A nanobody against a HicB-like antitoxin

A tryptophan lying in the strands of a bacterial HicB-like antitoxin domain marked the site for this nanobody, which reached across those strands to a neighbouring helix.

Target: MKIKAIIHSAEEGGYWAEVPALPGCITEGDSMDEIINNLEDAIKGWLEVANQSQKLDPLSKVVEIVI

Starting nanobody: QVQLVESGGGLVQAGDSLRLSCAASGRTISTYSMAWFRQAPGKEREFVAAILRSGRTTYYADSVRGRFTISKDNAKNTVNLRMNSLKSEDTAIYYCAAREGHHFYVNEQGLPDIYWGQGTQVTVSS

Modelled complex:
């Protein structure tokens, strides 16, 4: 599975990035290689946070799906 | 370990400005991405603004964009939030947050790798 990120050139040099499917997933880097690596880390971290943040009612069930 | 202490909160009128400061100790913040969150009574803590490790990348919640400015002073080991054109909806406890590295997750609450301050109250009366 692939996810899209938007990489912006910063006005003062370097890059910053956002991930439209993951609101608030932001990172930066000084080179394309660095920002790609930082994006991978940021996406993983964002998803870990989201997995821990669910509100559940008592009648709901939680299952984990491997993709 | 980094410790964070917020200051500058208070009671102001709608339309006023305030400047919050977050003093860090224990570690320098030069390698940290920093953020402000806020929590109004009866609501969940919400993201306000972030400034990433470099000090060049800033990101704002839509509700504050254009009114608030985050800045990071590595020499003073502080992060600041300048709040202009305050509204009653801005009433909240404001928390400084720190994460080492180049990114911050604006959906974060209570993560073990986030250091949080104790908060400073901002009250905006109309």
């Amino acid at each position: 599975m692939k996810i899209k990120a938007i990489i912006h050139s910063a006005e003062e040099g370097g890059y910053w990035a956002e991930v439209p499917a993951l609101p608030g997933c932001i990172t930066e880097g000084d080179s394309m290689d660095e920002i790609i690596n930082n994006l991978e880390d940021a996406i993983k971290g964002w998803l870990e946070v989201a997995n821990q943040s669910q509100k559940l009612d008592p009648l709901s069930k939680v299952v984990e799906i491997v993709i | 370990q980094v410790q964070l202490v917020e200051s500058g909160g208070g009671l102001v009128q709608a339309g006023d400005s305030l400047r919050l400061s977050c003093a860090a100790s224990g570690r320098t913040i030069s390698t940290y991405s920093m953020a402000w969150f806020r929590q109004a009574p009866g609501k969940e803590r919400e993201f306000v603004a972030a400034i990433l490790r470099s000090g060049r990348t800033t990101y704002y919640a839509d509700s504050v964009r254009g009114r608030f400015t985050i800045s990071k002073d590595n020499a003073k080991n502080t992060v600041n939030l300048r709040m202009n054109s305050l509204k009653s909806e801005d009433t909240a406890i404001y928390y400084c947050a720190a994460r080492e590295g180049h990114h911050f997750y604006v959906n974060e609450q209570g993560l073990p790798d986030i250091y949080w301050g104790q908060g400073t109250q901002v009250t905006v009366s109309s």

Numbering is sequential along each chain, without antibody conventions. Every structure and outcome here was computed, with the modelled interface as the basis for comparison, and nothing was measured.

At the outset, the nanobody's CDR2 lay over target W16 and the strand carrying I26, T27 and E28. CDR3 ran along that strand to the target helix at A42, W46 and V49. Each step altered the working design, the best one so far.

The first step, T to L at position 57 in CDR2, was predicted to impair binding. Threonine had packed against target W16 and hydrogen-bonded to E28. Leucine cannot make that bond, and the complex could no longer be modelled with confidence, so threonine stayed.

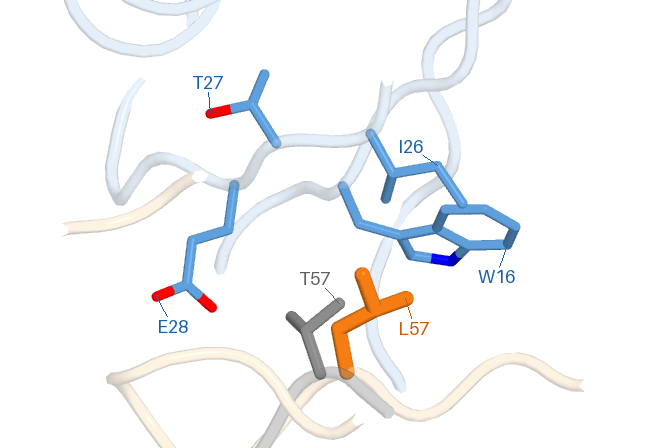
T to L at position 57 near target W16 and E28, with the old side chain gray, the new one orange and target residues blue. Throughout, dashed lines are the polar contacts of just the one model drawn; the text counts only contacts that most of the models share.

Changing N to F at position 107 and E to V at position 108, both in CDR3, left predicted affinity about level. Phenylalanine kept asparagine's contact with target W46 but not V49, while valine touched V49 as glutamate had. The greasier pair reached nothing new and was dropped.

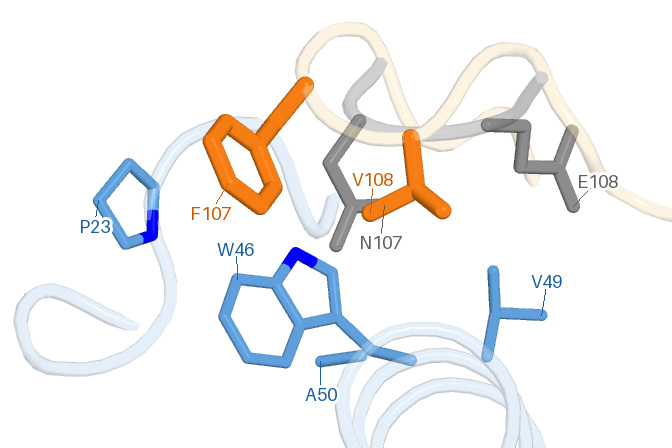
N to F at position 107 and E to V at position 108, beside target W46 and V49.

V to Q at position 106 made little difference to the score and was not kept. Glutamine added packing on target P23 but lost valine's main-chain hydrogen bond to G24, perhaps an even trade.

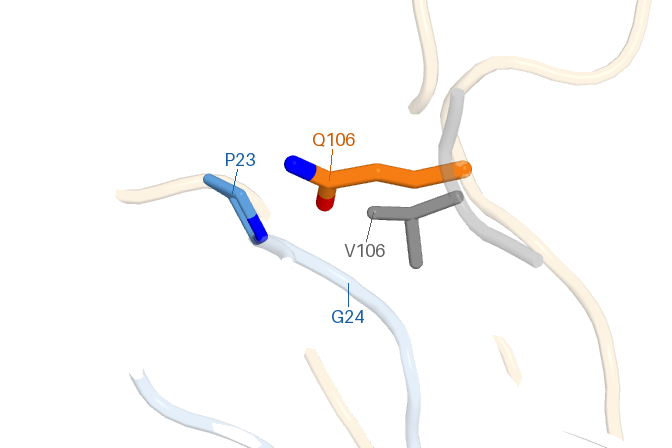
V to Q at position 106, beside target P23 and G24.

H to T at position 103 with F to Y at position 104 gave a better predicted binder. The smaller threonine preserved histidine's hydrogen bond to target T27 and its packing on T27 and A42. Position 104, previously just grazing the target, now bonded backbone to backbone with I26, although binder H102 lost its packing on E28. The loop may have settled better against the strand, and both substitutions entered the working design.

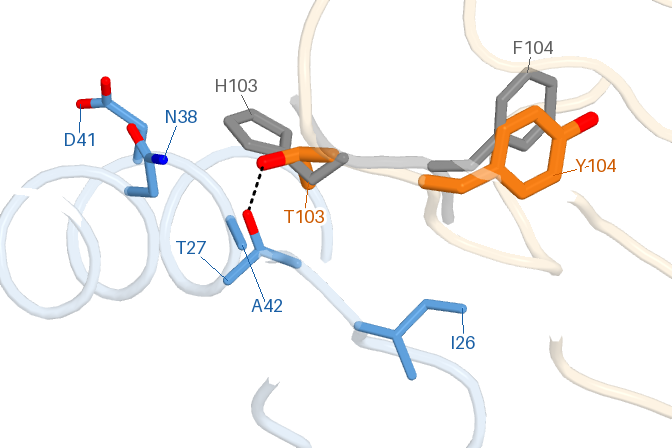
H to T at position 103 and F to Y at position 104, with target I26, T27 and A42.

With Y to L at position 104 and E to I at position 108, predicted binding was essentially unchanged. Leucine maintained the backbone bond to target I26, and isoleucine packed on W46 and V49, where glutamate had hardly reached. The added contacts brought no clear gain, and neither substitution was retained.

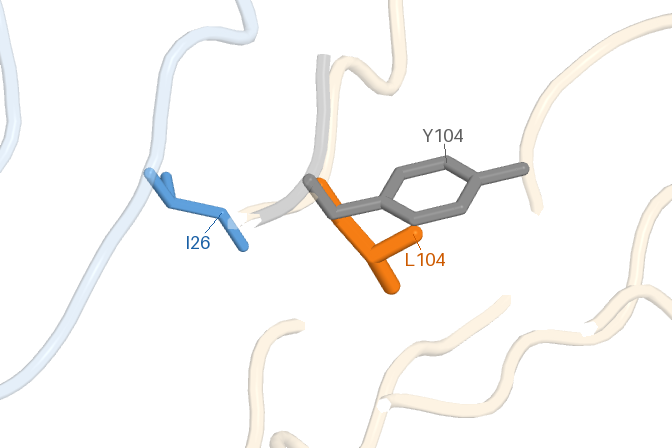
Y to L at position 104, beside target I26.

Y to F at position 59 in CDR2, together with E to F at position 108, was predicted to improve binding. Without its hydroxyl, ring 59 traded target G24 for W16 while staying on I26. F108 covered target W46, V49 and A50, a nonpolar patch that should suit a ring better than a charge. Binder H102 also gained a hydrogen bond to target E28. Both were carried forward, with the credit undivided.

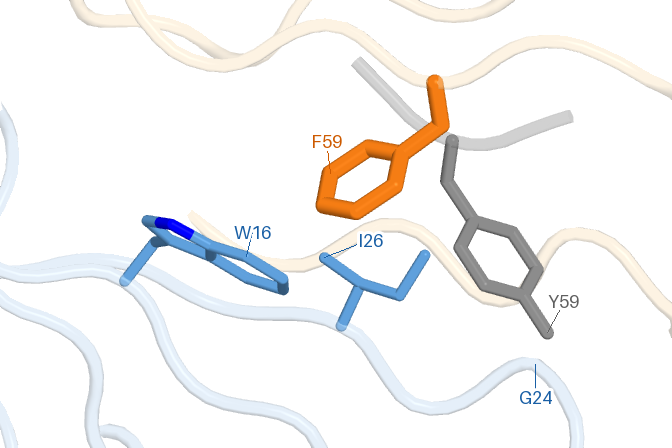
Y to F at position 59, among target W16, G24 and I26.

Reverting T to H at position 103 and F to E at position 108 made predicted affinity much lower. Histidine still packed on target T27 but lacked threonine's hydrogen bond, and glutamate made no lasting contact with the helix. Either loss could have mattered, and the working design stood.

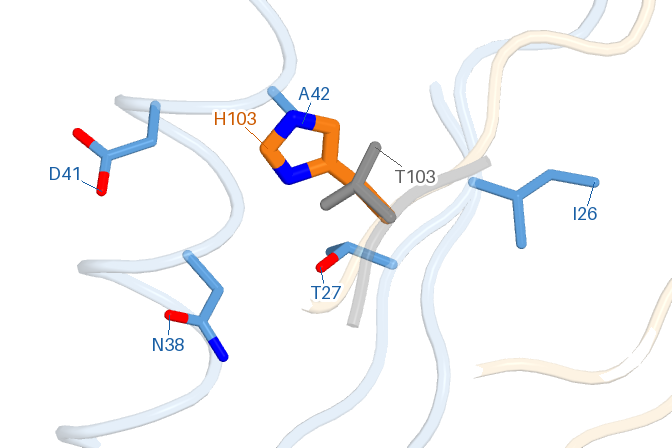
T to H at position 103, near target T27, D41 and A42.

T to F at position 57 was superior by the score and was adopted. Phenylalanine gave up the hydrogen bond to target E28 but spread across A10, Y15, W16 and E28. As the only substitution it earned the credit, probably because a flat ring covered this strand surface well.

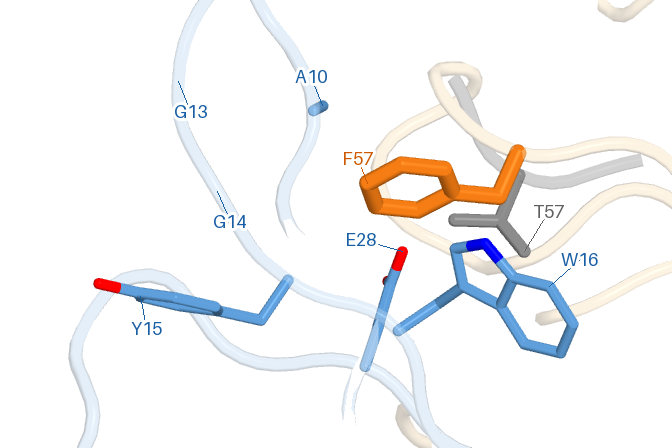
T to F at position 57, against target A10, Y15, W16 and E28.

F to M at position 59 plus T to S at position 103 was expected to give a far weaker binder. Methionine held target I26 but lost W16, and binder H102 lost its side-chain bond to E28. Serine reproduced threonine's contacts, which casts suspicion on the missing ring without proving the case. Both were discarded.

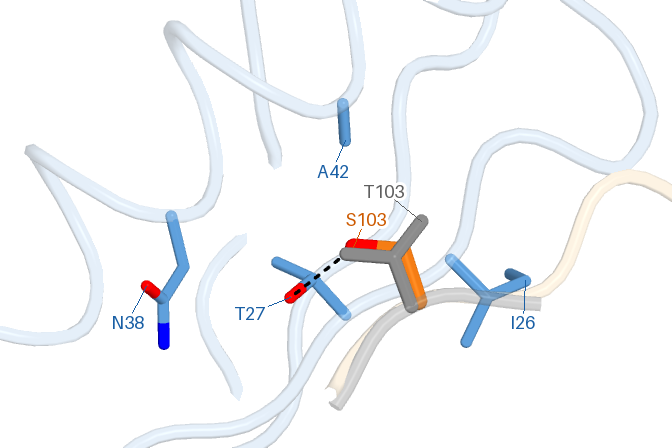
T to S at position 103, near target T27 and A42.

Predicted affinity was also sharply lower after F to Y at position 59 and Y to N at position 104, so neither was kept. Tyrosine 59 moved from target W16 back to G24, and asparagine lost the backbone bond to I26. Binder H102 and T103 lost hydrogen bonds too, suggesting that CDR3 had loosened from the strand.

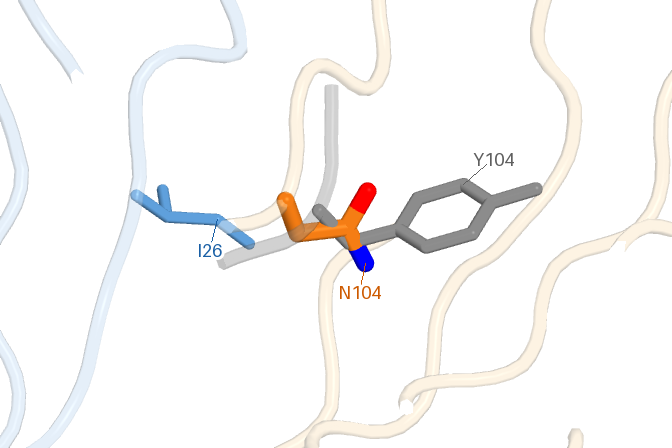
Y to N at position 104, beside target I26.

L to N at position 52 in CDR2 was predicted to impair binding severely. Leucine had rested on target I26, T27 and E28, and with asparagine no reliable pose emerged. A polar amide was presumably a poor replacement for that nonpolar packing, and leucine remained.

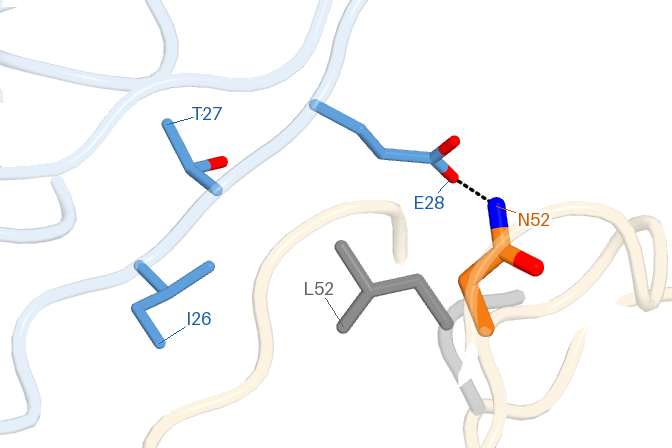
L to N at position 52, over target I26, T27 and E28.

R to H at position 56 with Y to H at position 104 scored as markedly inferior and was set aside. Arginine had formed a salt bridge with target D30 and a hydrogen bond to the G13 backbone, whereas the shorter, mostly neutral histidine only packed on E12. H104 merely brushed target I26, and neighbouring T103 came off T27.

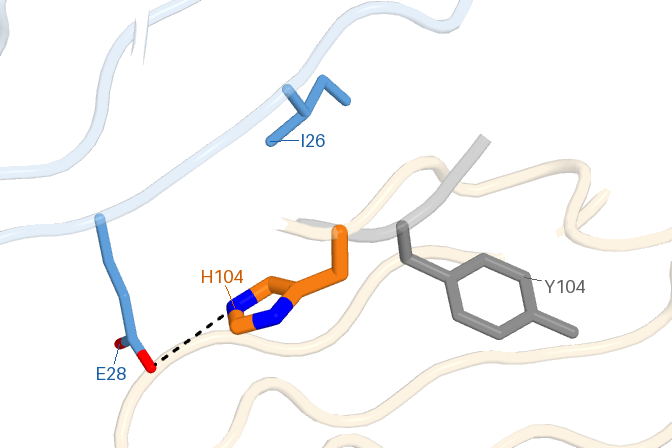
Y to H at position 104, near target I26 and E28.

F to W at position 57 and T to Y at position 103 produced a much poorer predicted binder. Tryptophan touched the same target residues as phenylalanine, but Y103 left T27 and A42 for a backbone bond with I26, and the pose shifted. Bulk at 103 seemed the likelier cause, though tryptophan was not tested alone. Neither was adopted.

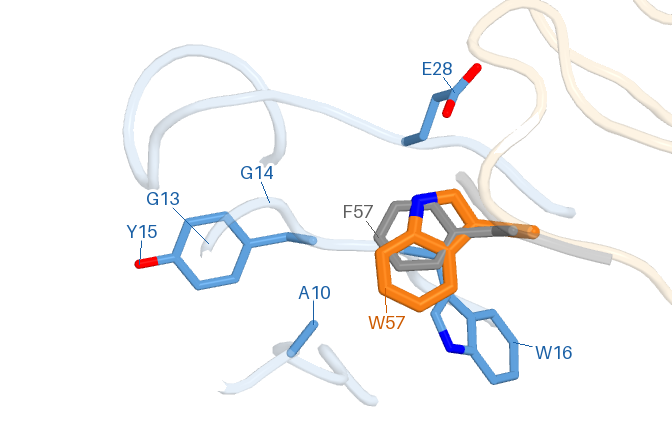
F to W at position 57, against target A10, Y15, W16 and E28.

F to L at position 57 was expected to make a far weaker binder, so phenylalanine stayed. The ring's packing around target W16 gave way to an uncertain pose, as with leucine earlier. Hydrophobicity alone was apparently not enough here.

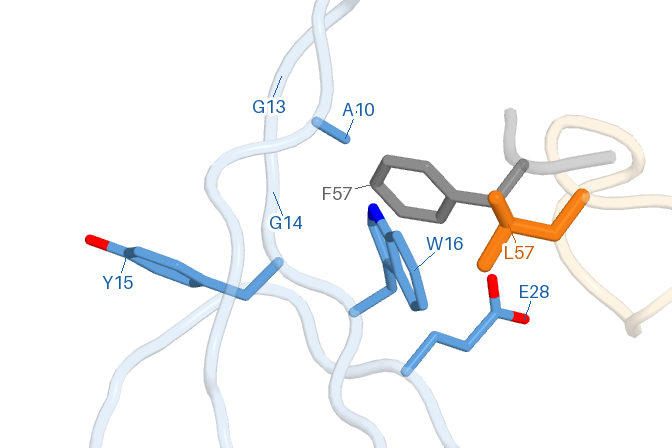
F to L at position 57, near target Y15, W16 and E28.

After T to L at position 103 and Y to K at position 104, predicted affinity was far lower. Both residues only skimmed the target, losing the hydrogen bonds to T27 and I26, and binder L52 lost its packing on those same residues. The disturbance thus reached CDR2, and the pair was rejected.

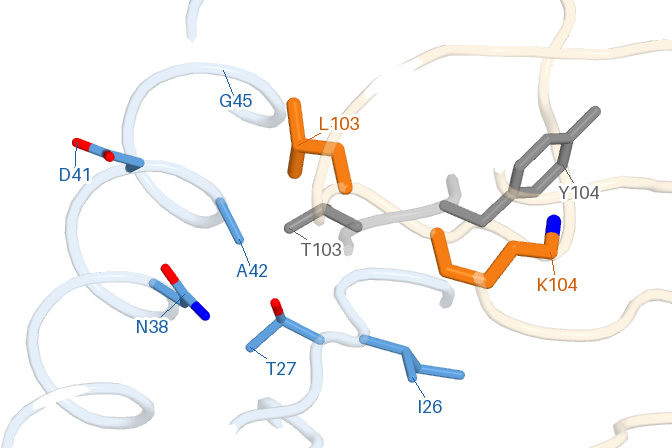
T to L at position 103 and Y to K at position 104, with target I26, T27 and A42.

S to Y at position 54 alongside F to I at position 57 was inferior by the score and was not carried forward. Tyrosine lost serine's side-chain bond to target E28 but packed along E28 to D30 and hydrogen-bonded to E34. Isoleucine retained only target W16 from the ring's footprint, a loss that may have outweighed those gains.

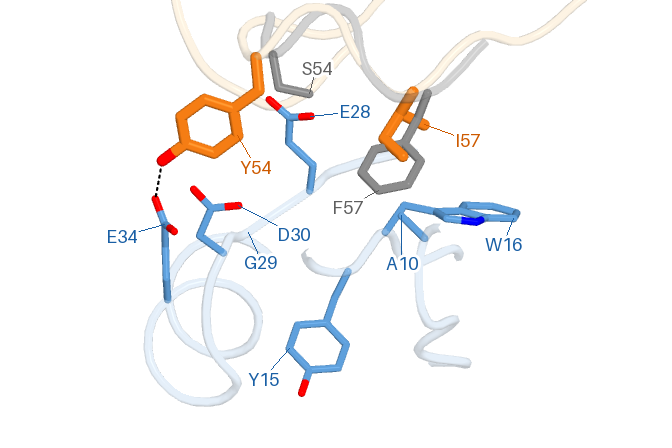
S to Y at position 54 and F to I at position 57, with target W16, E28 and E34.

Y to F at position 104 left predicted affinity much the same, and tyrosine was kept. Phenylalanine preserved the backbone bond to target I26 and added packing there. The hydroxyl therefore seemed dispensable, hinting that threonine 103 drove the earlier paired gain, although the background had since changed.

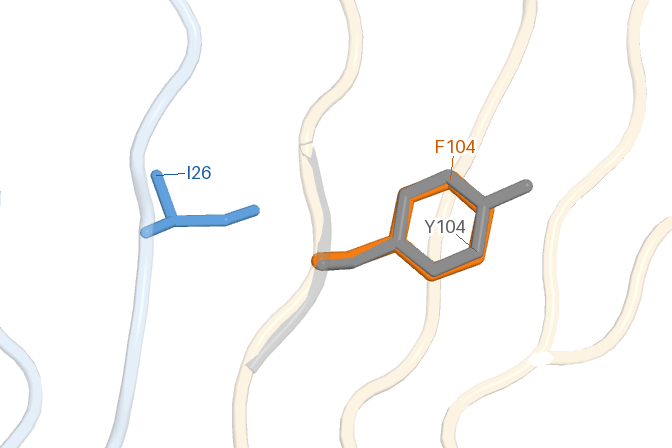
Y to F at position 104, beside target I26.

The best design overall carried F57, F59, T103, Y104 and F108. It was a far better predicted binder than the start, with moderate confidence in its interface.

Final nanobody: QVQLVESGGGLVQAGDSLRLSCAASGRTISTYSMAWFRQAPGKEREFVAAILRSGRFTFYADSVRGRFTISKDNAKNTVNLRMNSLKSEDTAIYYCAAREGHTYYVNFQGLPDIYWGQGTQVTVSS

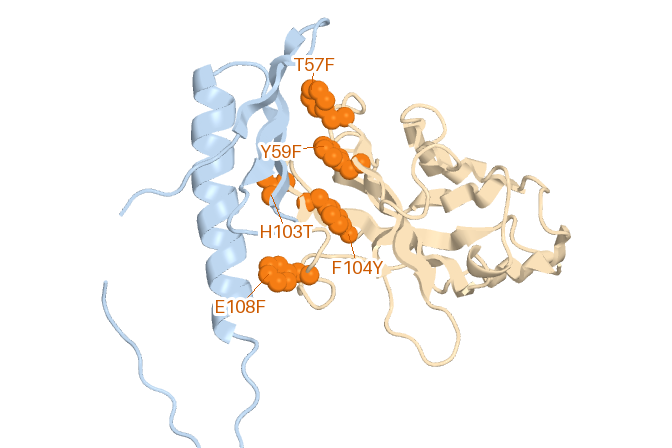
The whole final complex, with the target pale blue, the nanobody pale orange and side chains that differ from the start as orange spheres.

For this target, the predictions favored nonpolar cover on the strands and helix, with hydrogen bonds along I26 to E28. The firmest preferences, from single substitutions, were binder L52 on that strand and F57 beside target W16. Paired substitutions supported F59 on target W16 and I26, a small hydroxyl-bearing threonine at 103 against T27, and F108 on the helix at W46, and were consistent with keeping R56 opposite D30. Binder position 104 accepted tyrosine, phenylalanine or leucine while its backbone bonded to target I26. The predictions argued against asparagine at 52 and leucine at 57 and, less certainly, against bulky residues at 103 and asparagine, histidine or lysine at 104.